Side-chain swaps in a nanobody against a terminase small subunit

The target is the terminase small subunit from Comamonas: MNHCRPYEEGETLKDGFDTLDAFTRLHERTGTEDDFLRVSAALNVAMARAADIDQKLVDLIAPSHDVMNALRERYEQTKVMRLTPDEIAPVAEALNYAQTIMDASSPQQMLEAHNTVTRVQAEQARTKAKEKNHAG

The starting nanobody, numbered sequentially along its chain, is: DVQLQESGGGLVQAGGSLRLSCAASGSIDSFLILGWWRQAPGKEREFVARIVGSGRTKLADSVKGRFTISIDSAENTLALQMNRLKPEDTAVYYCFAFSSGSYWGQGTQVTVSS

All structures here are computed, and every gain, loss or unchanged result is likewise an estimate rather than a measurement.

The first design, G26N/L32V in CDR1, ranks worse than the start, which serves as the reference until bettered. Gly26 has no consistent partner, whereas Leu32 rests against target Met47 and Ala48. The variant cannot be placed reliably, but the shorter valine may lack the reach for this nonpolar patch.

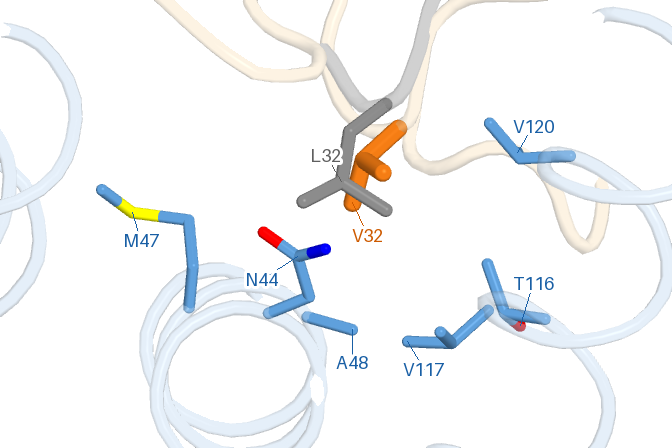
L32V near target Met47 and Ala48, with the old side chain gray, the new one orange and target residues blue. Throughout, dashed lines are the polar contacts of just the one model drawn; the text follows the consensus of the predictions, so the two can differ.

S30D/V52T, spanning CDR1 and CDR2, is a predicted loss. In the reference, Ser30 makes a backbone hydrogen bond to target Gln124, and Val52 meets target Ala51. The new contacts are uncertain, though aspartate might be repelled by the target's nearby Glu123.

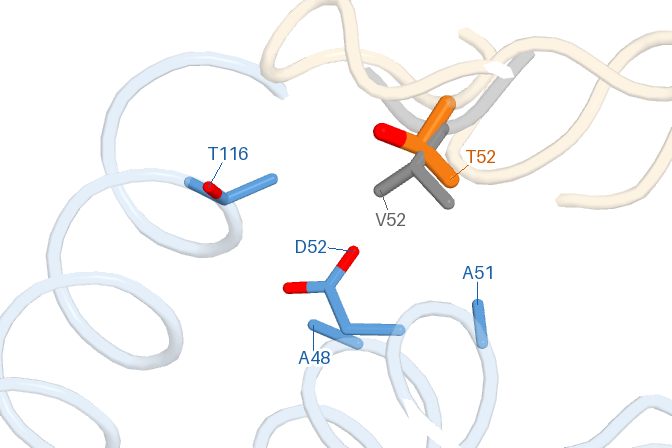
V52T overlaid on the reference pose, near target Ala51 and Asp52.

I33S/R56V is expected to be a weaker binder. Ile33 in CDR1 covers target Met47, Ala51 and Val58, while Arg56 in CDR2 forms a salt bridge with target Asp52. No dependable arrangement emerges, and losing either the hydrophobic bulk or the charge could be responsible.

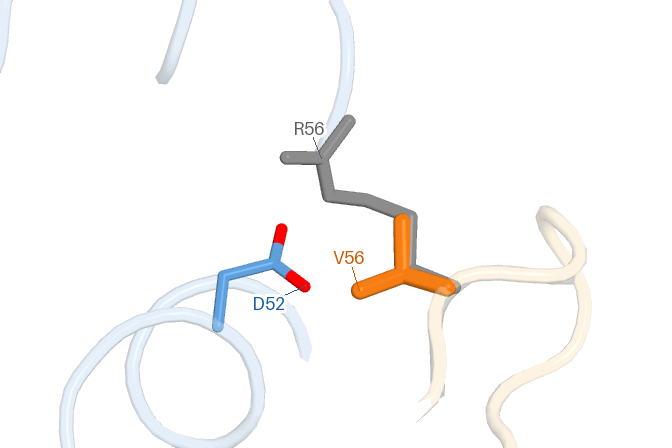
R56V overlaid on the reference pose, beside target Asp52.

S30T/S100N outperforms the reference in silico. Thr30 keeps the backbone hydrogen bond to target Gln124 and now also presses against that residue and Glu123, plausibly through its extra methyl group. In CDR3, Ser100 only grazes the target, whereas Asn100 makes a backbone hydrogen bond to target Asn69. Binder Phe98 loses contact with target Ala62. Either swap could supply the gain, and both enter the new reference.

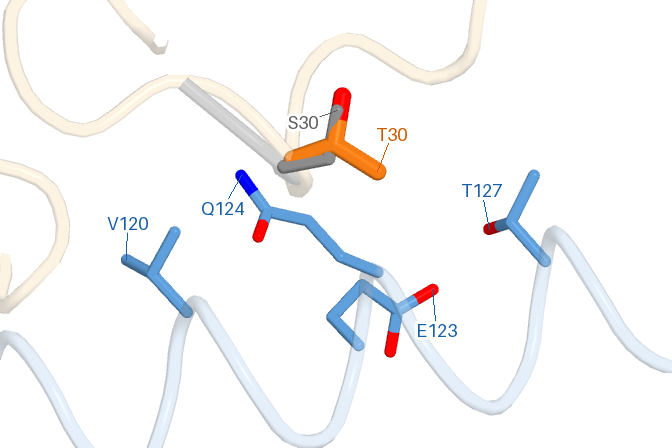
S30T beside target Glu123 and Gln124.

I33L/N100Y is predicted to bind far worse, and its placement is unresolved. Leucine branches differently from isoleucine and may fit target Met47, Ala51 and Val58 less well. Alternatively, the bulky tyrosine may disturb the hydrogen bond to target Asn69.

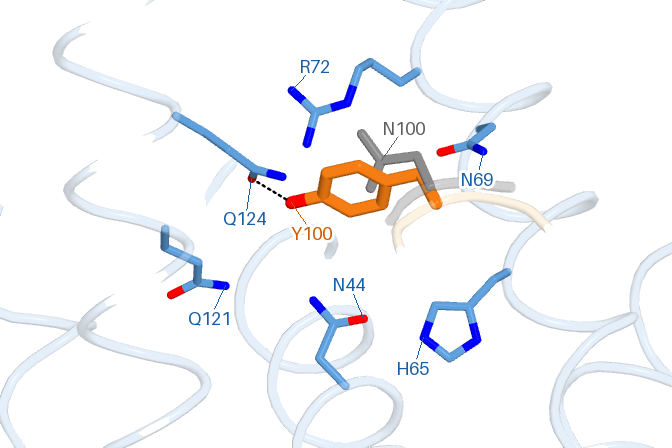
N100Y near target His65 and Asn69.

G53N, in CDR2, underperforms in silico. Gly53 skims target Thr116, Arg119 and Val120. Asparagine's contacts cannot be assigned, but the loop may need glycine's small size or its unusual backbone freedom.

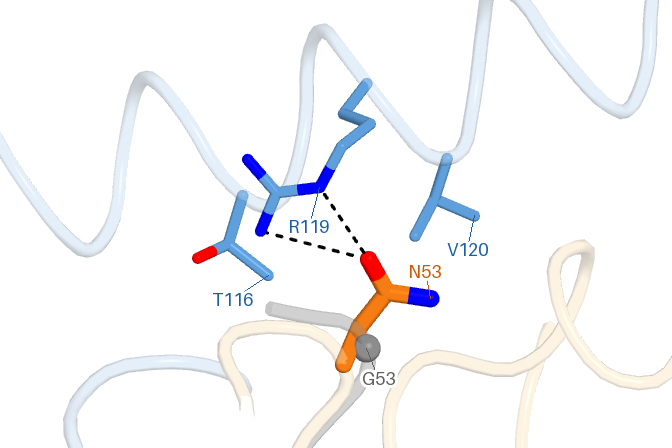
G53N near target Thr116, Arg119 and Val120.

V52T/F98L ranks about the same and is not kept. Thr52 has only a faint version of valine's contact with target Ala51. In CDR3, Leu98 preserves phenylalanine's contacts with target Met47 and His65 and adds Ala62, suggesting that an aromatic ring is dispensable. Elsewhere, CDR1 gains contacts while hydrogen bonds to target Thr116 and Asn69 disappear. Threonine's tolerance here hints that S30D caused the earlier loss.

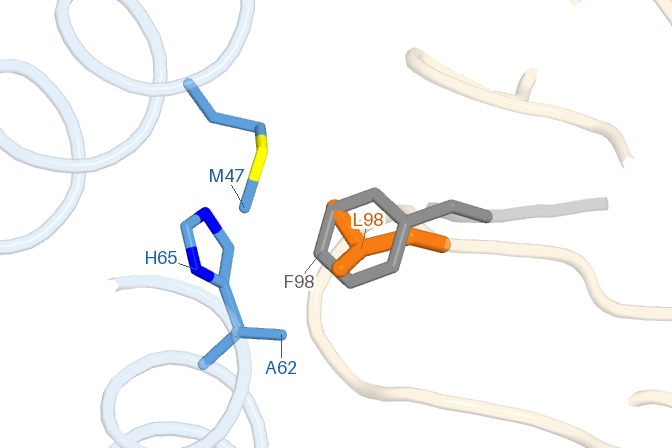
F98L beside target Met47, Ala62 and His65.

F98P brings a large predicted loss. It removes the ring lying against target Met47 and His65, and no trustworthy complex results. Proline probably cannot fill that space, and it also constrains the backbone and removes an amide hydrogen.

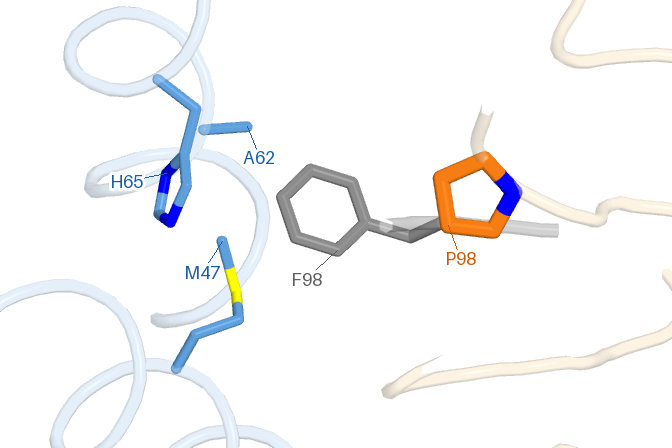
F98P overlaid on the reference pose, near target Met47, Ala62 and His65.

With F31M in CDR1, the nanobody ranks worse. Phe31 merely brushes target Val120 and methionine's position is uncertain, so the contacts do not explain this result.

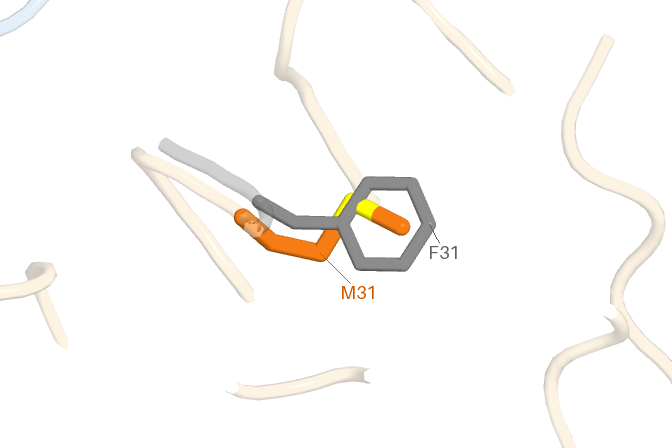
F31M, with no target residue close enough to draw.

L32A/I33Y is expected to be a much weaker binder. Both original side chains touch target Met47, and Ile33 also reaches Ala51 and Val58. Without a reliable structure, we can only infer that alanine leaves a gap, that tyrosine crowds the helix, or both.

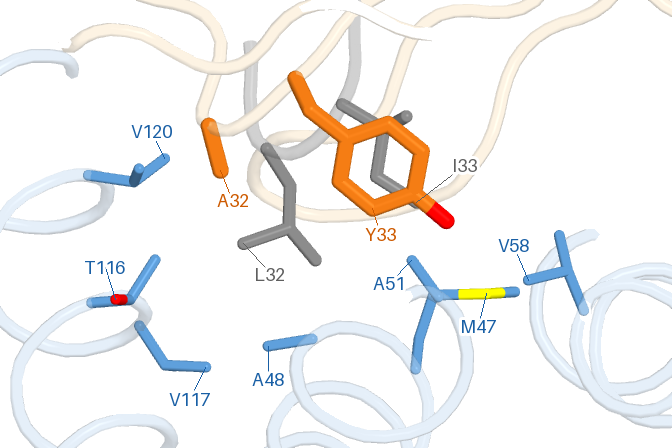
L32A/I33Y near target Met47, Ala48, Ala51 and Val58.

K58M, in CDR2, leaves predicted binding essentially unchanged. Lysine's hydrogen bond to the backbone of target Ile53 gives way to methionine lying against Asp52 and Ile53, while binder Ser54 and Arg56 lose hydrogen bonds to target Thr116. The changes may cancel, and the reference keeps Lys58.

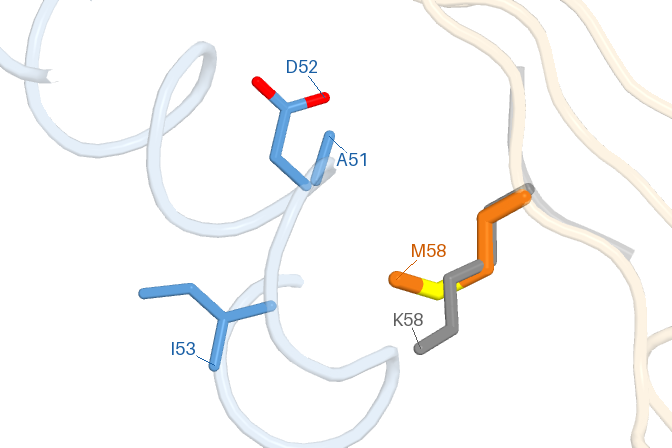
K58M beside target Asp52 and Ile53.

G55R, also in CDR2, is a predicted gain and joins the reference. Gly55 has no lasting contact, whereas Arg55 lies against target Arg119. Binder Ser54 loses its hydrogen bond to target Thr116. Two nearby positive charges look unfavorable, but arginines have long chains and flat ends, and contact between these may outweigh the repulsion.

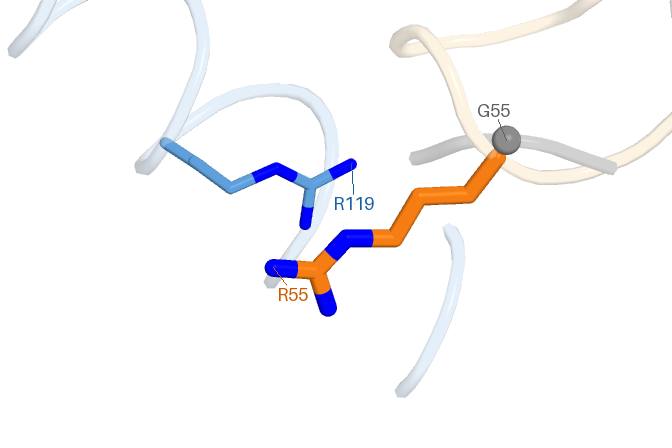
G55R beside target Arg119.

V52F ranks far worse. Val52 sits against target Ala51, and the variant has no well-defined placement. Since the similarly sized threonine is tolerated in one design, the likely problem is too little room for a ring.

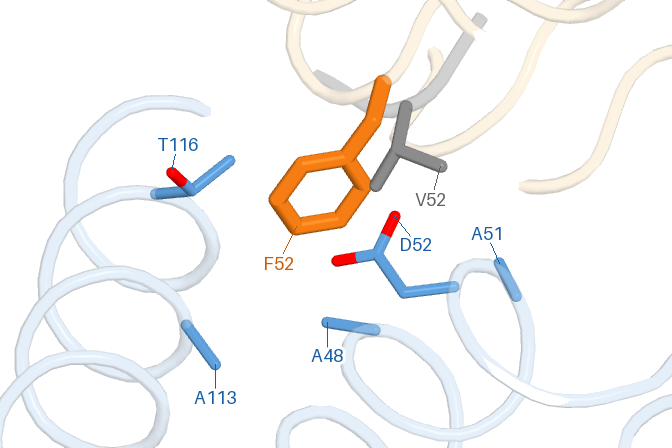
V52F near target Ala48, Ala51 and Asp52.

F31I/R50W is predicted to bind far better and becomes the reference. Ile31, like phenylalanine, only grazes target Val120. In CDR2, Trp50 retains arginine's contact with target Ala51 and the hydrogen bond to its backbone. It gives up a hydrogen bond to target Gln55 but spreads across Gln55 and Val58, as suits a broad ring that carries a hydrogen-bond donor. Binder Ser99 also gains a hydrogen bond to target Gln124. The contacts point to Trp50, although neither swap is tested alone.

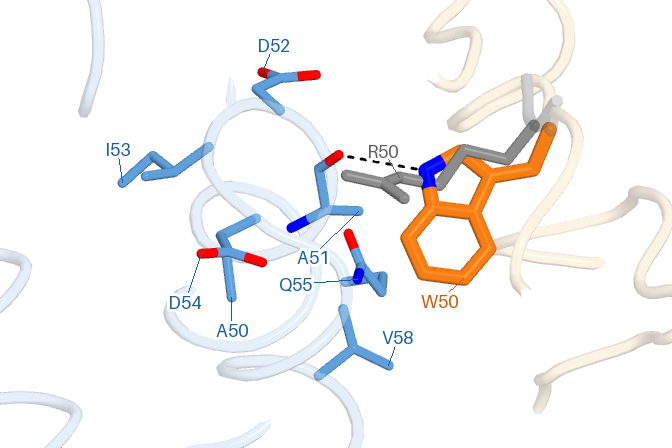
R50W beside target Ala51, Gln55 and Val58.

R55S is neutral in silico, so Arg55 stays. Serine hardly reaches target Arg119, giving up both close contact and charge repulsion, while binder Lys58 settles against target Ile53. The earlier gain therefore may not depend on arginine specifically.

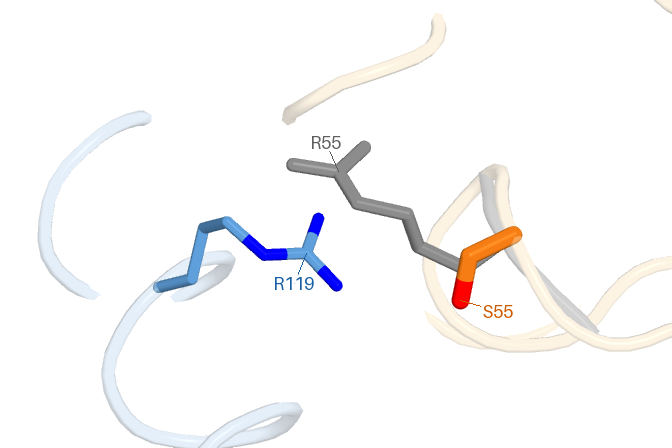
R55S near target Arg119.

W50R/R55T underperforms by a wide margin in silico. Arg50 still engages target Ala51 and regains its hydrogen bond to Gln55, but neither it nor binder Ile33 now covers target Val58. Thr55 makes only glancing contact with target Arg119, like the tolerated serine. Losing tryptophan is thus the likelier cause, and retaining Ile31 does not compensate.

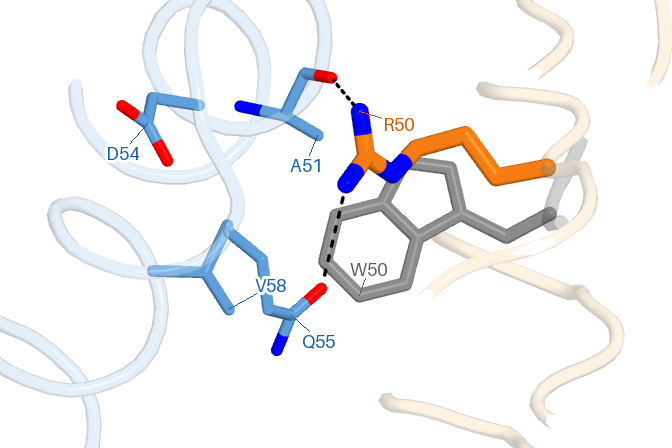
W50R beside target Ala51, Gln55 and Val58.

For G53L/F98Y, the predicted loss is large. In the current reference, Gly53 makes a backbone hydrogen bond to target Arg119, and Phe98 nestles among target Met47, Ala62 and His65. The variant's geometry is uncertain. Leucine may crowd the loop, as asparagine may in G53N, or tyrosine's hydroxyl may fit poorly in a largely nonpolar site.

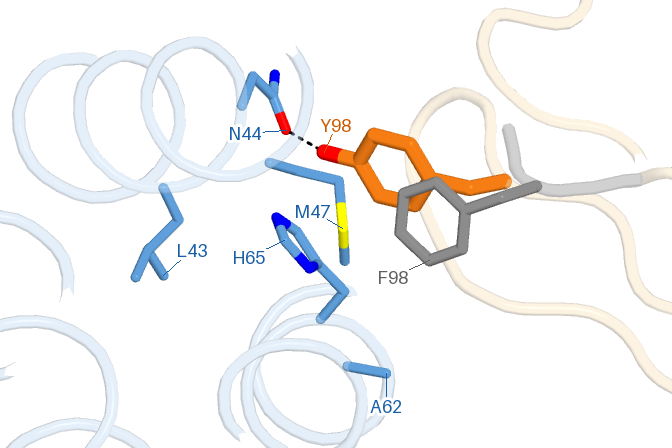
F98Y near target Met47, Ala62 and His65.

The best design overall carries S30T/F31I/R50W/G55R/S100N. It has a confidently modelled interface and is expected to be a much stronger binder than the start.

Its sequence is: DVQLQESGGGLVQAGGSLRLSCAASGSIDTILILGWWRQAPGKEREFVAWIVGSRRTKLADSVKGRFTISIDSAENTLALQMNRLKPEDTAVYYCFAFSNGSYWGQGTQVTVSS

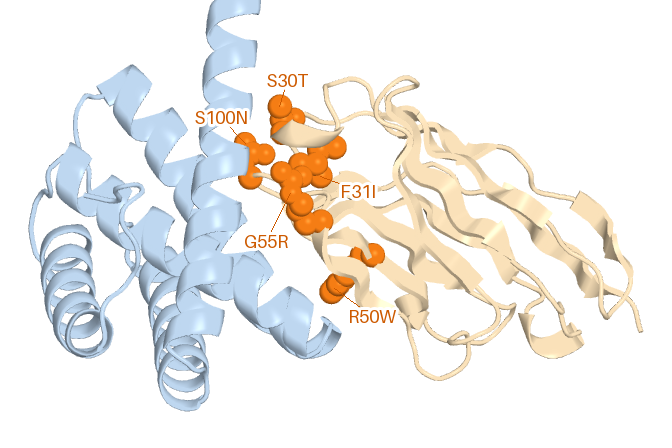
The final complex, with the target pale blue, the binder pale orange and side chains that differ from the start as orange spheres.

Against this target, the predictions favor well-fitted hydrophobic cover over its helical Met47, Ala48, Ala51, Val58 and Ala62. On the binder, that means tryptophan at 50, which also hydrogen-bonds to the target backbone, along with Leu32, Ile33, a compact residue at 52, and phenylalanine or perhaps leucine at 98.

Around this core, they favor a polar rim. Binder Thr30 and Ser99 hydrogen-bond to target Gln124, binder Asn100 reaches target Asn69, and binder Arg56 pairs with the target's acidic Asp52 and Glu112. Binder position 53 is best left as glycine, whereas 55 accepts arginine or serine and 58 accepts lysine or methionine.

The clearest things to avoid in the binder are a large ring at 52, proline at 98, asparagine at 53 and methionine at 31. With less certainty, because the swaps come in pairs, the predictions also disfavor shortening Leu32, reshaping Ile33, placing an acid at 30 and removing the charge at 56.